Q: What are the target and the starting binder?

A: The target is an ArnR1-like winged helix-turn-helix domain-containing protein from Sulfolobus acidocaldarius: MRRKKRSSIQIVISILEGCRSGVKKTKLLYVTNLSSRPFYKYMKVLEESGLIYFEPSTREYILAPKGRNVLEKSKRYLELLEQLDKIRPDITDLIDRVKEDKRKGK

The starting design is a 90-residue minibinder: QLKKLEEYKRELEEVLEEAEERGEYREAARVRRQLQKLKEVMREFRELMESFFVRYLLEILKKLGEDDEDEEDFEEFERDLLSFAKSKKQ

The predicted pose of the binder on its target:
Amino acid sequence: MRRKKRSSIQIVISILEGCRSGVKKTKLLYVTNLSSRPFYKYMKVLEESGLIYFEPSTREYILAPKGRNVLEKSKRYLELLEQLDKIRPDITDLIDRVKEDKRKGK
Amino acid sequence: QLKKLEEYKRELEEVLEEAEERGEYREAARVRRQLQKLKEVMREFRELMESFFVRYLLEILKKLGEDDEDEEDFEEFERDLLSFAKSKKQ
Repeated sequence: MRRKKRSSIQIVISILEGCRSGVKKTKLLYVTNLSSRPFYKYMKVLEESGLIYFEPSTREYILAPKGRNVLEKSKRYLELLEQLDKIRPDITDLIDRVKEDKRKGK
Repeated sequence: QLKKLEEYKRELEEVLEEAEERGEYREAARVRRQLQKLKEVMREFRELMESFFVRYLLEILKKLGEDDEDEEDFEEFERDLLSFAKSKKQ
């Protein structure tokens, strides 16, 4: 079966999480499960946005303070979406029952 | 997303009002529980959207989404953000 492609926010989270305590490029590639082309695309954008930076002395990518905040908020956003997905069926079920009753003249 | 949640809230409030008018205590309690859960999610979503993170994340996702197959989901998130930002500027 074809695996559902990760969204951009999920990929950003995986990269930022990998950089939390400093990481070399090859390990970051491995833990994010990205091929080279999309990996460098994301790294360029994240560096330009100030979320990560490269430390020449250690040859590691490091999570900047702004990147730590974005990581935290991005994870919270996905958690809220998961919470919504869990409650949505119960909400729509209650609403749909009332709509059906109104259509039948109840 | 936030606009859809406001609509759900209004519809649940109507269902609750009708159940209370009919004296349907079990149904009213069930609806009240779901309404409370929805209100909490909405509150947390608003708090998150008021943070600086949303502006930075949107810019990042726009740049990355230029080749993104999930453009529809990105556009919905962008619309929610812009709608919220307009209401908060005043």

Q: Where do they meet?

A: The binder's first two helices lie along the target's helical stretch from K73 to K102. Its third helix reaches a patch that includes the target's S8, Y42, V45, L51 and V70. All structures and binding effects here are computed, not measured, and may be mistaken.

Q: Would swapping the starting design, our parent for now, for the L48→K, L64→I mutant improve binding?

A: No, a large predicted setback. Binder L48 packs against target K73 and Y77, while binder L64 rests on target K41, Y42 and V45 and hydrogen-bonds to K41 through backbone. The mutant has no reliable placement, and either substitution could be responsible.

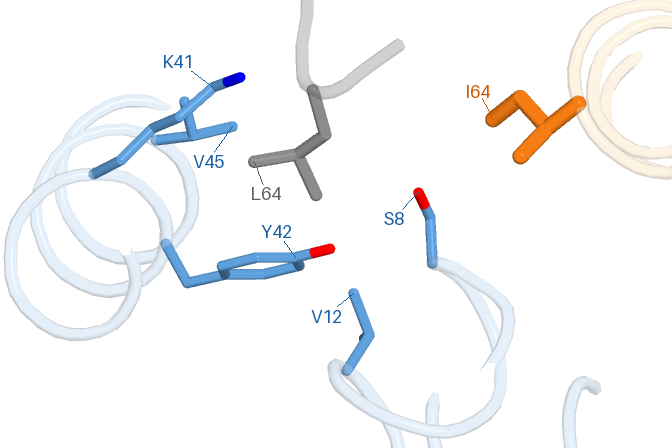
L64→I overlaid on the parent's pose near target K41, Y42 and V45, with the old side chain gray, the new one orange and target residues blue. Dashes in these pictures mark polar contacts in a single prediction; a bond that most other predictions lack is treated as absent in the text.

Q: How does L12→I with L48→K look for binding?

A: Very poor; predicted binding deteriorates sharply, again without a dependable pose. Binder L12 normally meets target I91 and L94, and isoleucine keeps that hydrophobic character. Lysine is the likelier culprit, bringing positive charge near target K73 and R76.

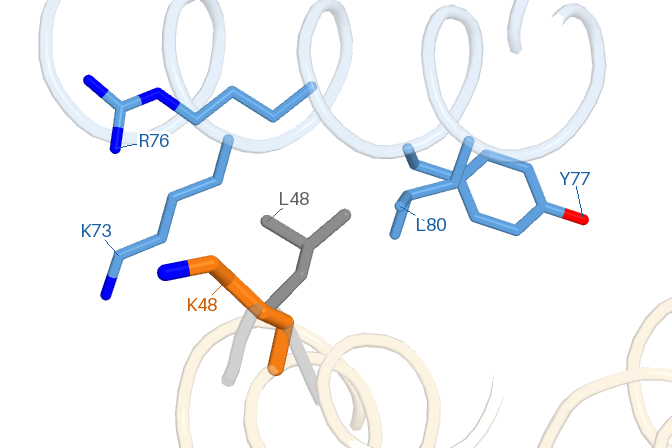
L48→K beside target K73, R76, Y77 and L80.

Q: Should L12→Q with F53→Q be avoided?

A: Yes, predicted binding drops. Binder Q12 keeps target I91 but loses L94. Binder 53 moves from target K73 and S74 to N69, V70 and K73. The pose shifts, and the first helix loses contacts with target T92 and I95. A polar group may suit the hydrophobic surroundings of position 12 poorly.

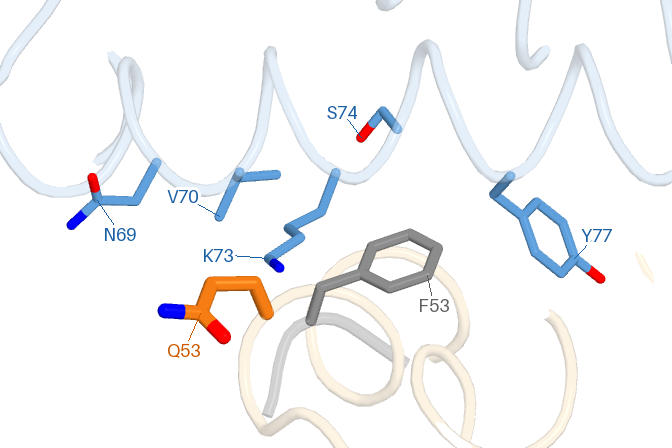
F53→Q among target N69, V70, K73 and S74.

Q: Would L48→K with Y56→H improve on the parent?

A: No, the model shows a severe setback and no trustworthy pose. Binder Y56 normally covers target K66 and V70, and histidine offers a smaller ring. But L48→K has now fared badly with three different partners, which points toward the lysine.

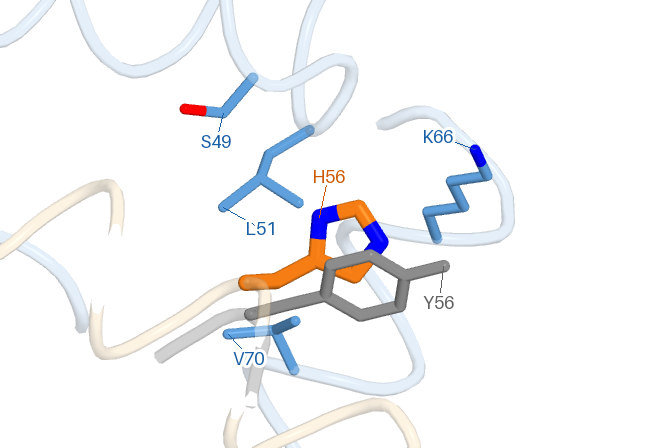
Y56→H near target S49, L51, K66 and V70.

Q: How do L38→Q and D68→M look together?

A: Predicted binding is far weaker, and the complex cannot be placed with confidence. Binder L38 packs against target I91, whereas loop residue D68 has no lasting contact. Putting an amide into that hydrophobic contact is a plausible cause.

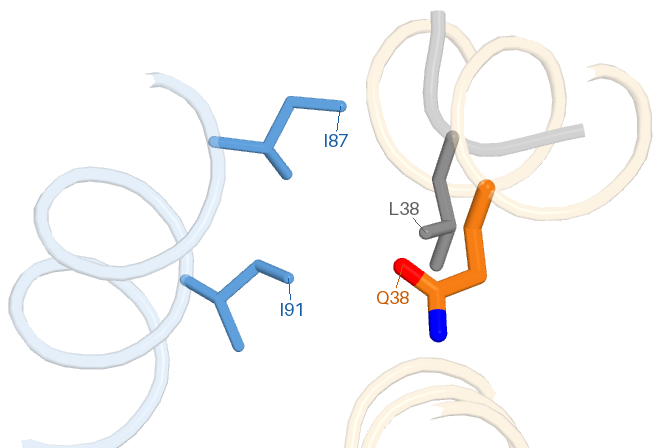
L38→Q beside target I87 and I91.

Q: Should we avoid E6→Q with V41→I?

A: No, the pair boosts predicted binding and becomes the parent. Binder V41 only grazes target L80, Q83 and I87; isoleucine packs against Q83 and I87. Its extra carbon probably fills a gap. Binder 6 stays clear of the target, though its change in charge might contribute.

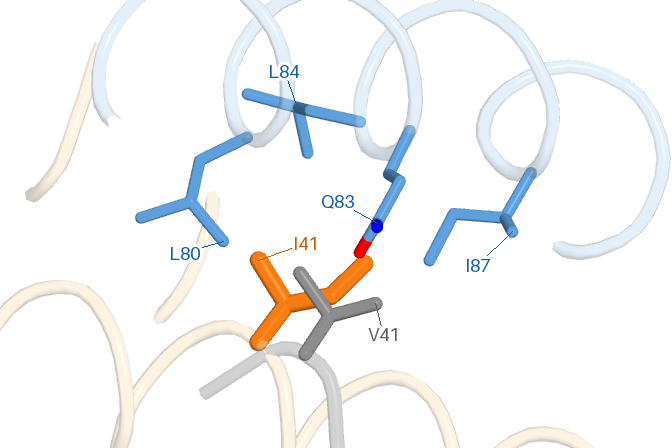
V41→I facing target L80, Q83, L84 and I87.

Q: Would switching to I60→E with G65→H help?

A: No, it is a lateral change in the predictions, so the parent stays. Binder 60 trades target S49 and L51 for V45. Binder H65 hydrogen-bonds to target S8, which glycine scarcely reaches, but binder L64 loses its backbone hydrogen bond. Gains and losses may cancel.

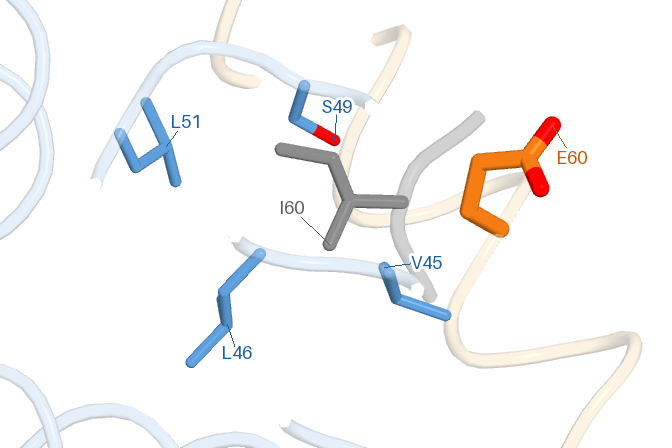
I60→E near target V45, S49 and L51.

Q: How does S51→D with F53→E look?

A: Promising: predicted binding improves, and this mutant is the new parent. Binder S51 hardly meets target K73, while F53 packs against N69 and K73. Now both carboxylates form salt bridges with K73, and E53 also hydrogen-bonds to N69. Matching the lysine's charge likely helps, though neither substitution is tested alone.

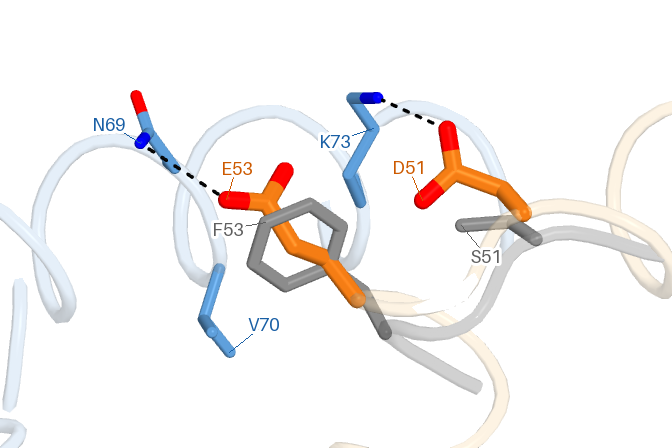
S51→D and F53→E around target N69, V70 and K73.

Q: Is E18→D with E78→M one to avoid?

A: Yes, modelled binding falls. Binder E18 forms a salt bridge with target K102, which aspartate loses, presumably because it is one carbon shorter. Binder 78 has no consistent contact before or after.

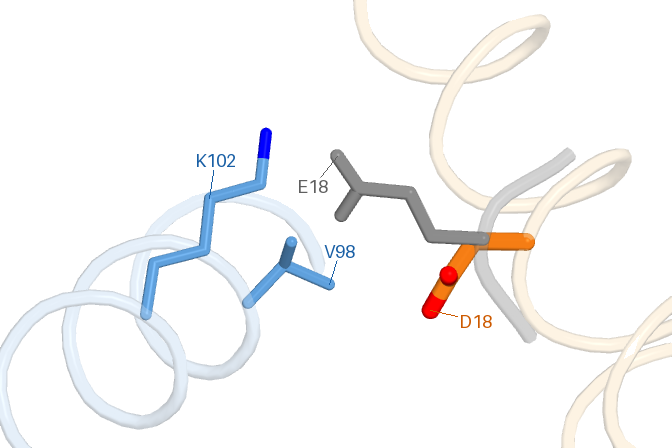
E18→D near target V98 and K102.

Q: Would V15→A with V54→M be an upgrade?

A: No, predicted binding is about level. Binder 15 still touches target V98 as alanine. Binder 54 moves from target K73 to Y77, the pose shifts, and binder E53 loses its salt bridge with K73. The interface rearranges without evident benefit.

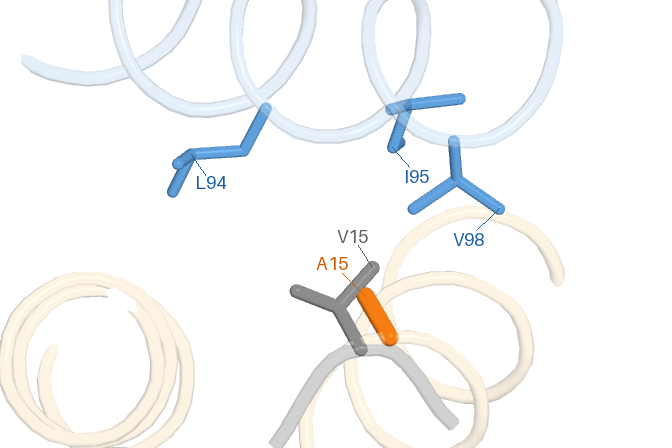
V15→A beside target L94, I95 and V98.

Q: What is the outlook for L48→Q with D73→R?

A: Poor; computed binding deteriorates. In this parent, binder L48 packs against target R76 and Y77, whereas glutamine meets Y77 and L80. Binder 73 stays out of contact, although arginine adds positive charge against a basic target. Together with the lysine mutants, this suggests position 48 prefers a nonpolar side chain.

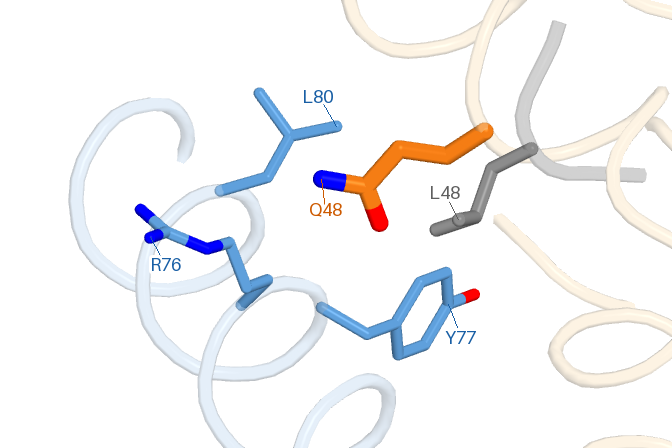
L48→Q among target R76, Y77 and L80.

Q: Should Q1→G with S83→E be avoided?

A: No, predicted binding rises, and both are carried forward. Binder Q1 only brushes target L84, and neither new residue holds a target contact. The pose shifts, with binder D51 packing against target K73 and binder F77 against target L81. The substituted residues' own contacts do not explain the gain.

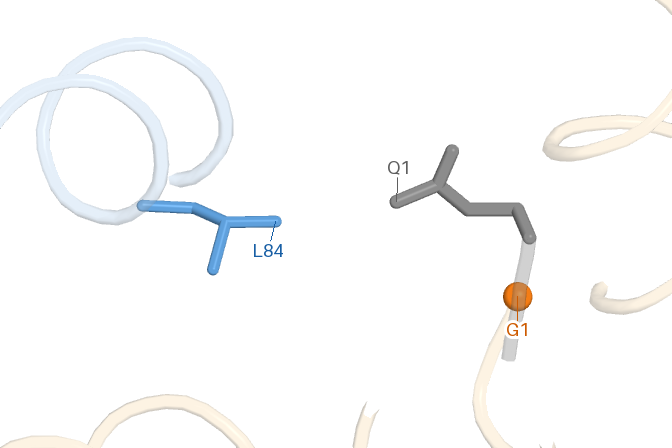
Q1→G near target L84.

Q: Would replacing that parent with the F45→M, L57→G mutant pay off?

A: No, a predicted setback. Binder F45 spans target Y77, L80 and L81, and methionine loses Y77. Binder L57 nestles among target I9, V70, S74 and Y77, while glycine only skims V70. Glycine probably leaves a cavity, and it also tends to destabilize helices.

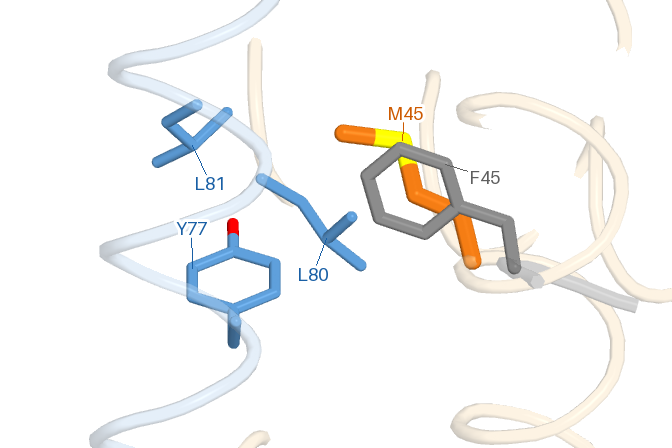
F45→M beside target Y77, L80 and L81.

Q: How does V15→A look with Q34→Y?

A: Unremarkable, with predicted binding essentially unchanged. Binder A15 again keeps target V98. Binder Q34 packs against target D90 and L94; tyrosine adds I87, I91 and a hydrogen bond to D90. The broader contact brings no net gain in this pairing.

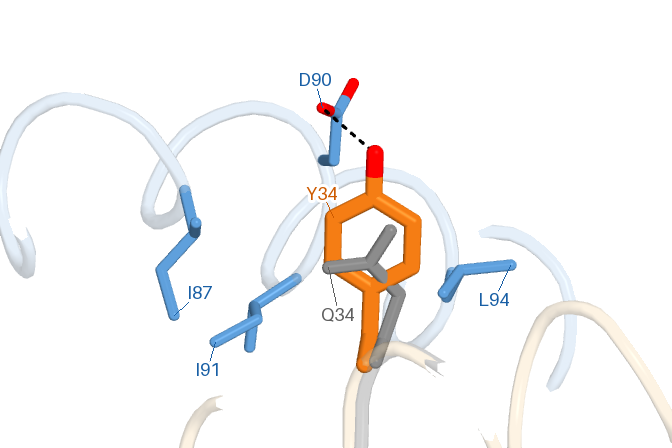
Q34→Y against target I87, D90, I91 and L94.

Q: Should we steer clear of Q34→Y with F45→M?

A: Yes, expected binding drops. The tyrosine makes the same contacts, but binder M45 again misses target Y77, and binder L38 and I41 lose target I91 and I87, respectively. Since Q34→Y is tolerated alongside V15→A, losing the phenylalanine ring is the likelier cause.

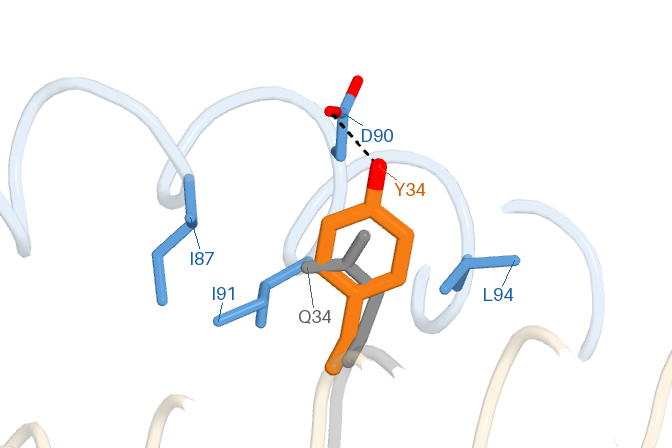
Q34→Y with target I87, D90, I91 and L94 around it.

Q: Would V31→L with L57→F serve better than the parent?

A: No, the prediction is a step backward. Binder 31 keeps its contact with target L94. Binder F57 gains target V12 but loses Y77, and farther away binder L12 loses target L94. Either larger side chain may disturb the fit.

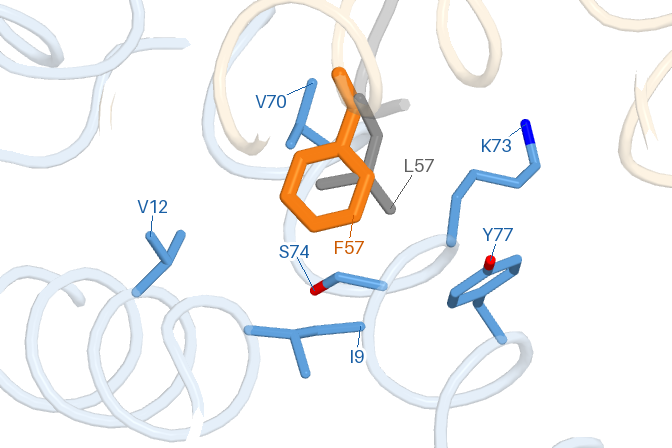
L57→F among target I9, V12, V70, S74 and Y77.

Q: How does L5→R with I60→M look?

A: Very poor; modelled binding falls steeply. Binder L5 packs against target L84, a contact arginine abandons. Binder M60 leaves target S49 and L51 and scarcely reaches V45. The pose shifts, and binder E18 loses its salt bridge. Because I60→E also gives up S49 and L51 in a neutral mutant, suspicion leans toward the arginine.

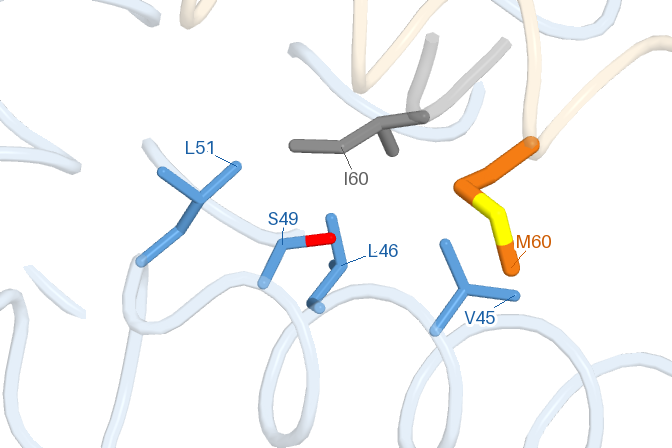
I60→M near target V45, S49 and L51.

Q: Should I41→M with L57→H be avoided?

A: Yes, predicted binding drops heavily. Binder M41 retains isoleucine's contacts with target Q83, L84 and I87. Binder H57 keeps target V70 and gains L51, but loses I9, S74 and Y77 as the pose shifts. The polar ring seems ill suited to this largely hydrophobic pocket.

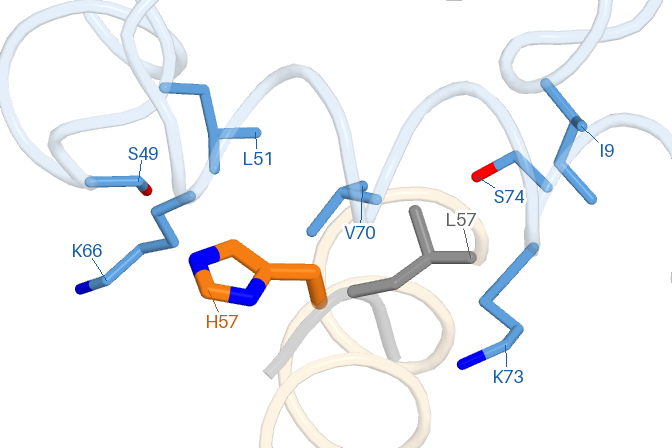
L57→H near target I9, L51, V70 and S74.

Q: Would trading the parent for K37→S with F74→D improve matters?

A: No, it is a sideways move in the model. Binder 37 loosens its contact with target I87, and binder 74 leaves target L81 to graze S7. Meanwhile binder R30 gains salt bridges with target D90 and D93, which may compensate.

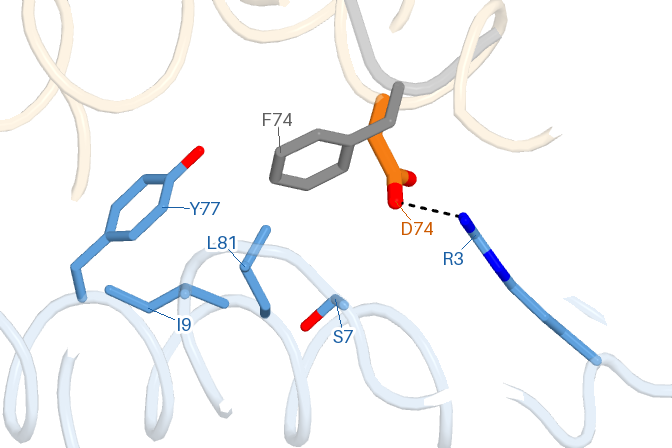
F74→D near target S7, Y77 and L81.

Q: Which design comes out best overall?

A: The one carrying Q1→G, E6→Q, V41→I, S51→D, F53→E and S83→E. It has a confidently modelled interface and is predicted to bind far better than the start: GLKKLQEYKRELEEVLEEAEERGEYREAARVRRQLQKLKEIMREFRELMEDFEVRYLLEILKKLGEDDEDEEDFEEFERDLLEFAKSKKQ

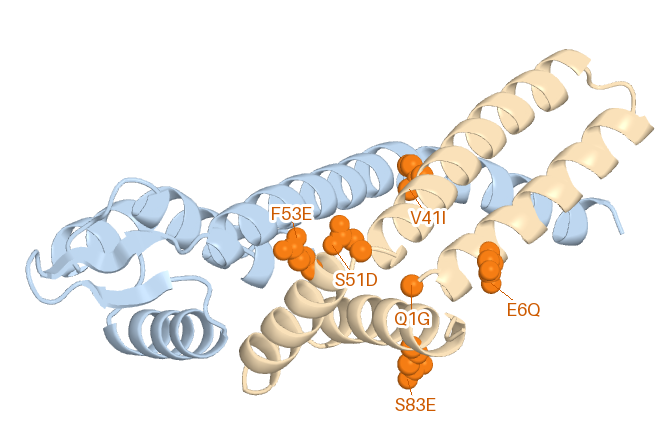
The final complex, with the target pale blue, the binder pale orange and side chains that differ from the start as orange spheres.

Q: What does this target want from a binder?

A: The predictions favor a hydrophobic core with matched charges around it, although paired substitutions make individual assignments inferences. At the center, they favor binder F45, L48 and L57 around target Y77, L80 and V70. Every replacement at binder 57, whether smaller, larger or more polar, loses target Y77 and belongs to a mutant with weaker predicted binding. Along the target's L84 to L94 stretch, they favor leucines at binder 5, 12 and 38 and isoleucine at 41.

Among charged contacts, they favor acids at binder 51 and 53 for target K73, and a glutamate at 18 long enough to reach target K102. Binder 15, 34, 37 and 74 appear more tolerant, and extra contacts alone do not ensure a gain.

The predictions argue against polar or charged residues at binder 5, 12, 38, 48 and 57, especially lysine at 48, and against giving up the aromatic ring at 45.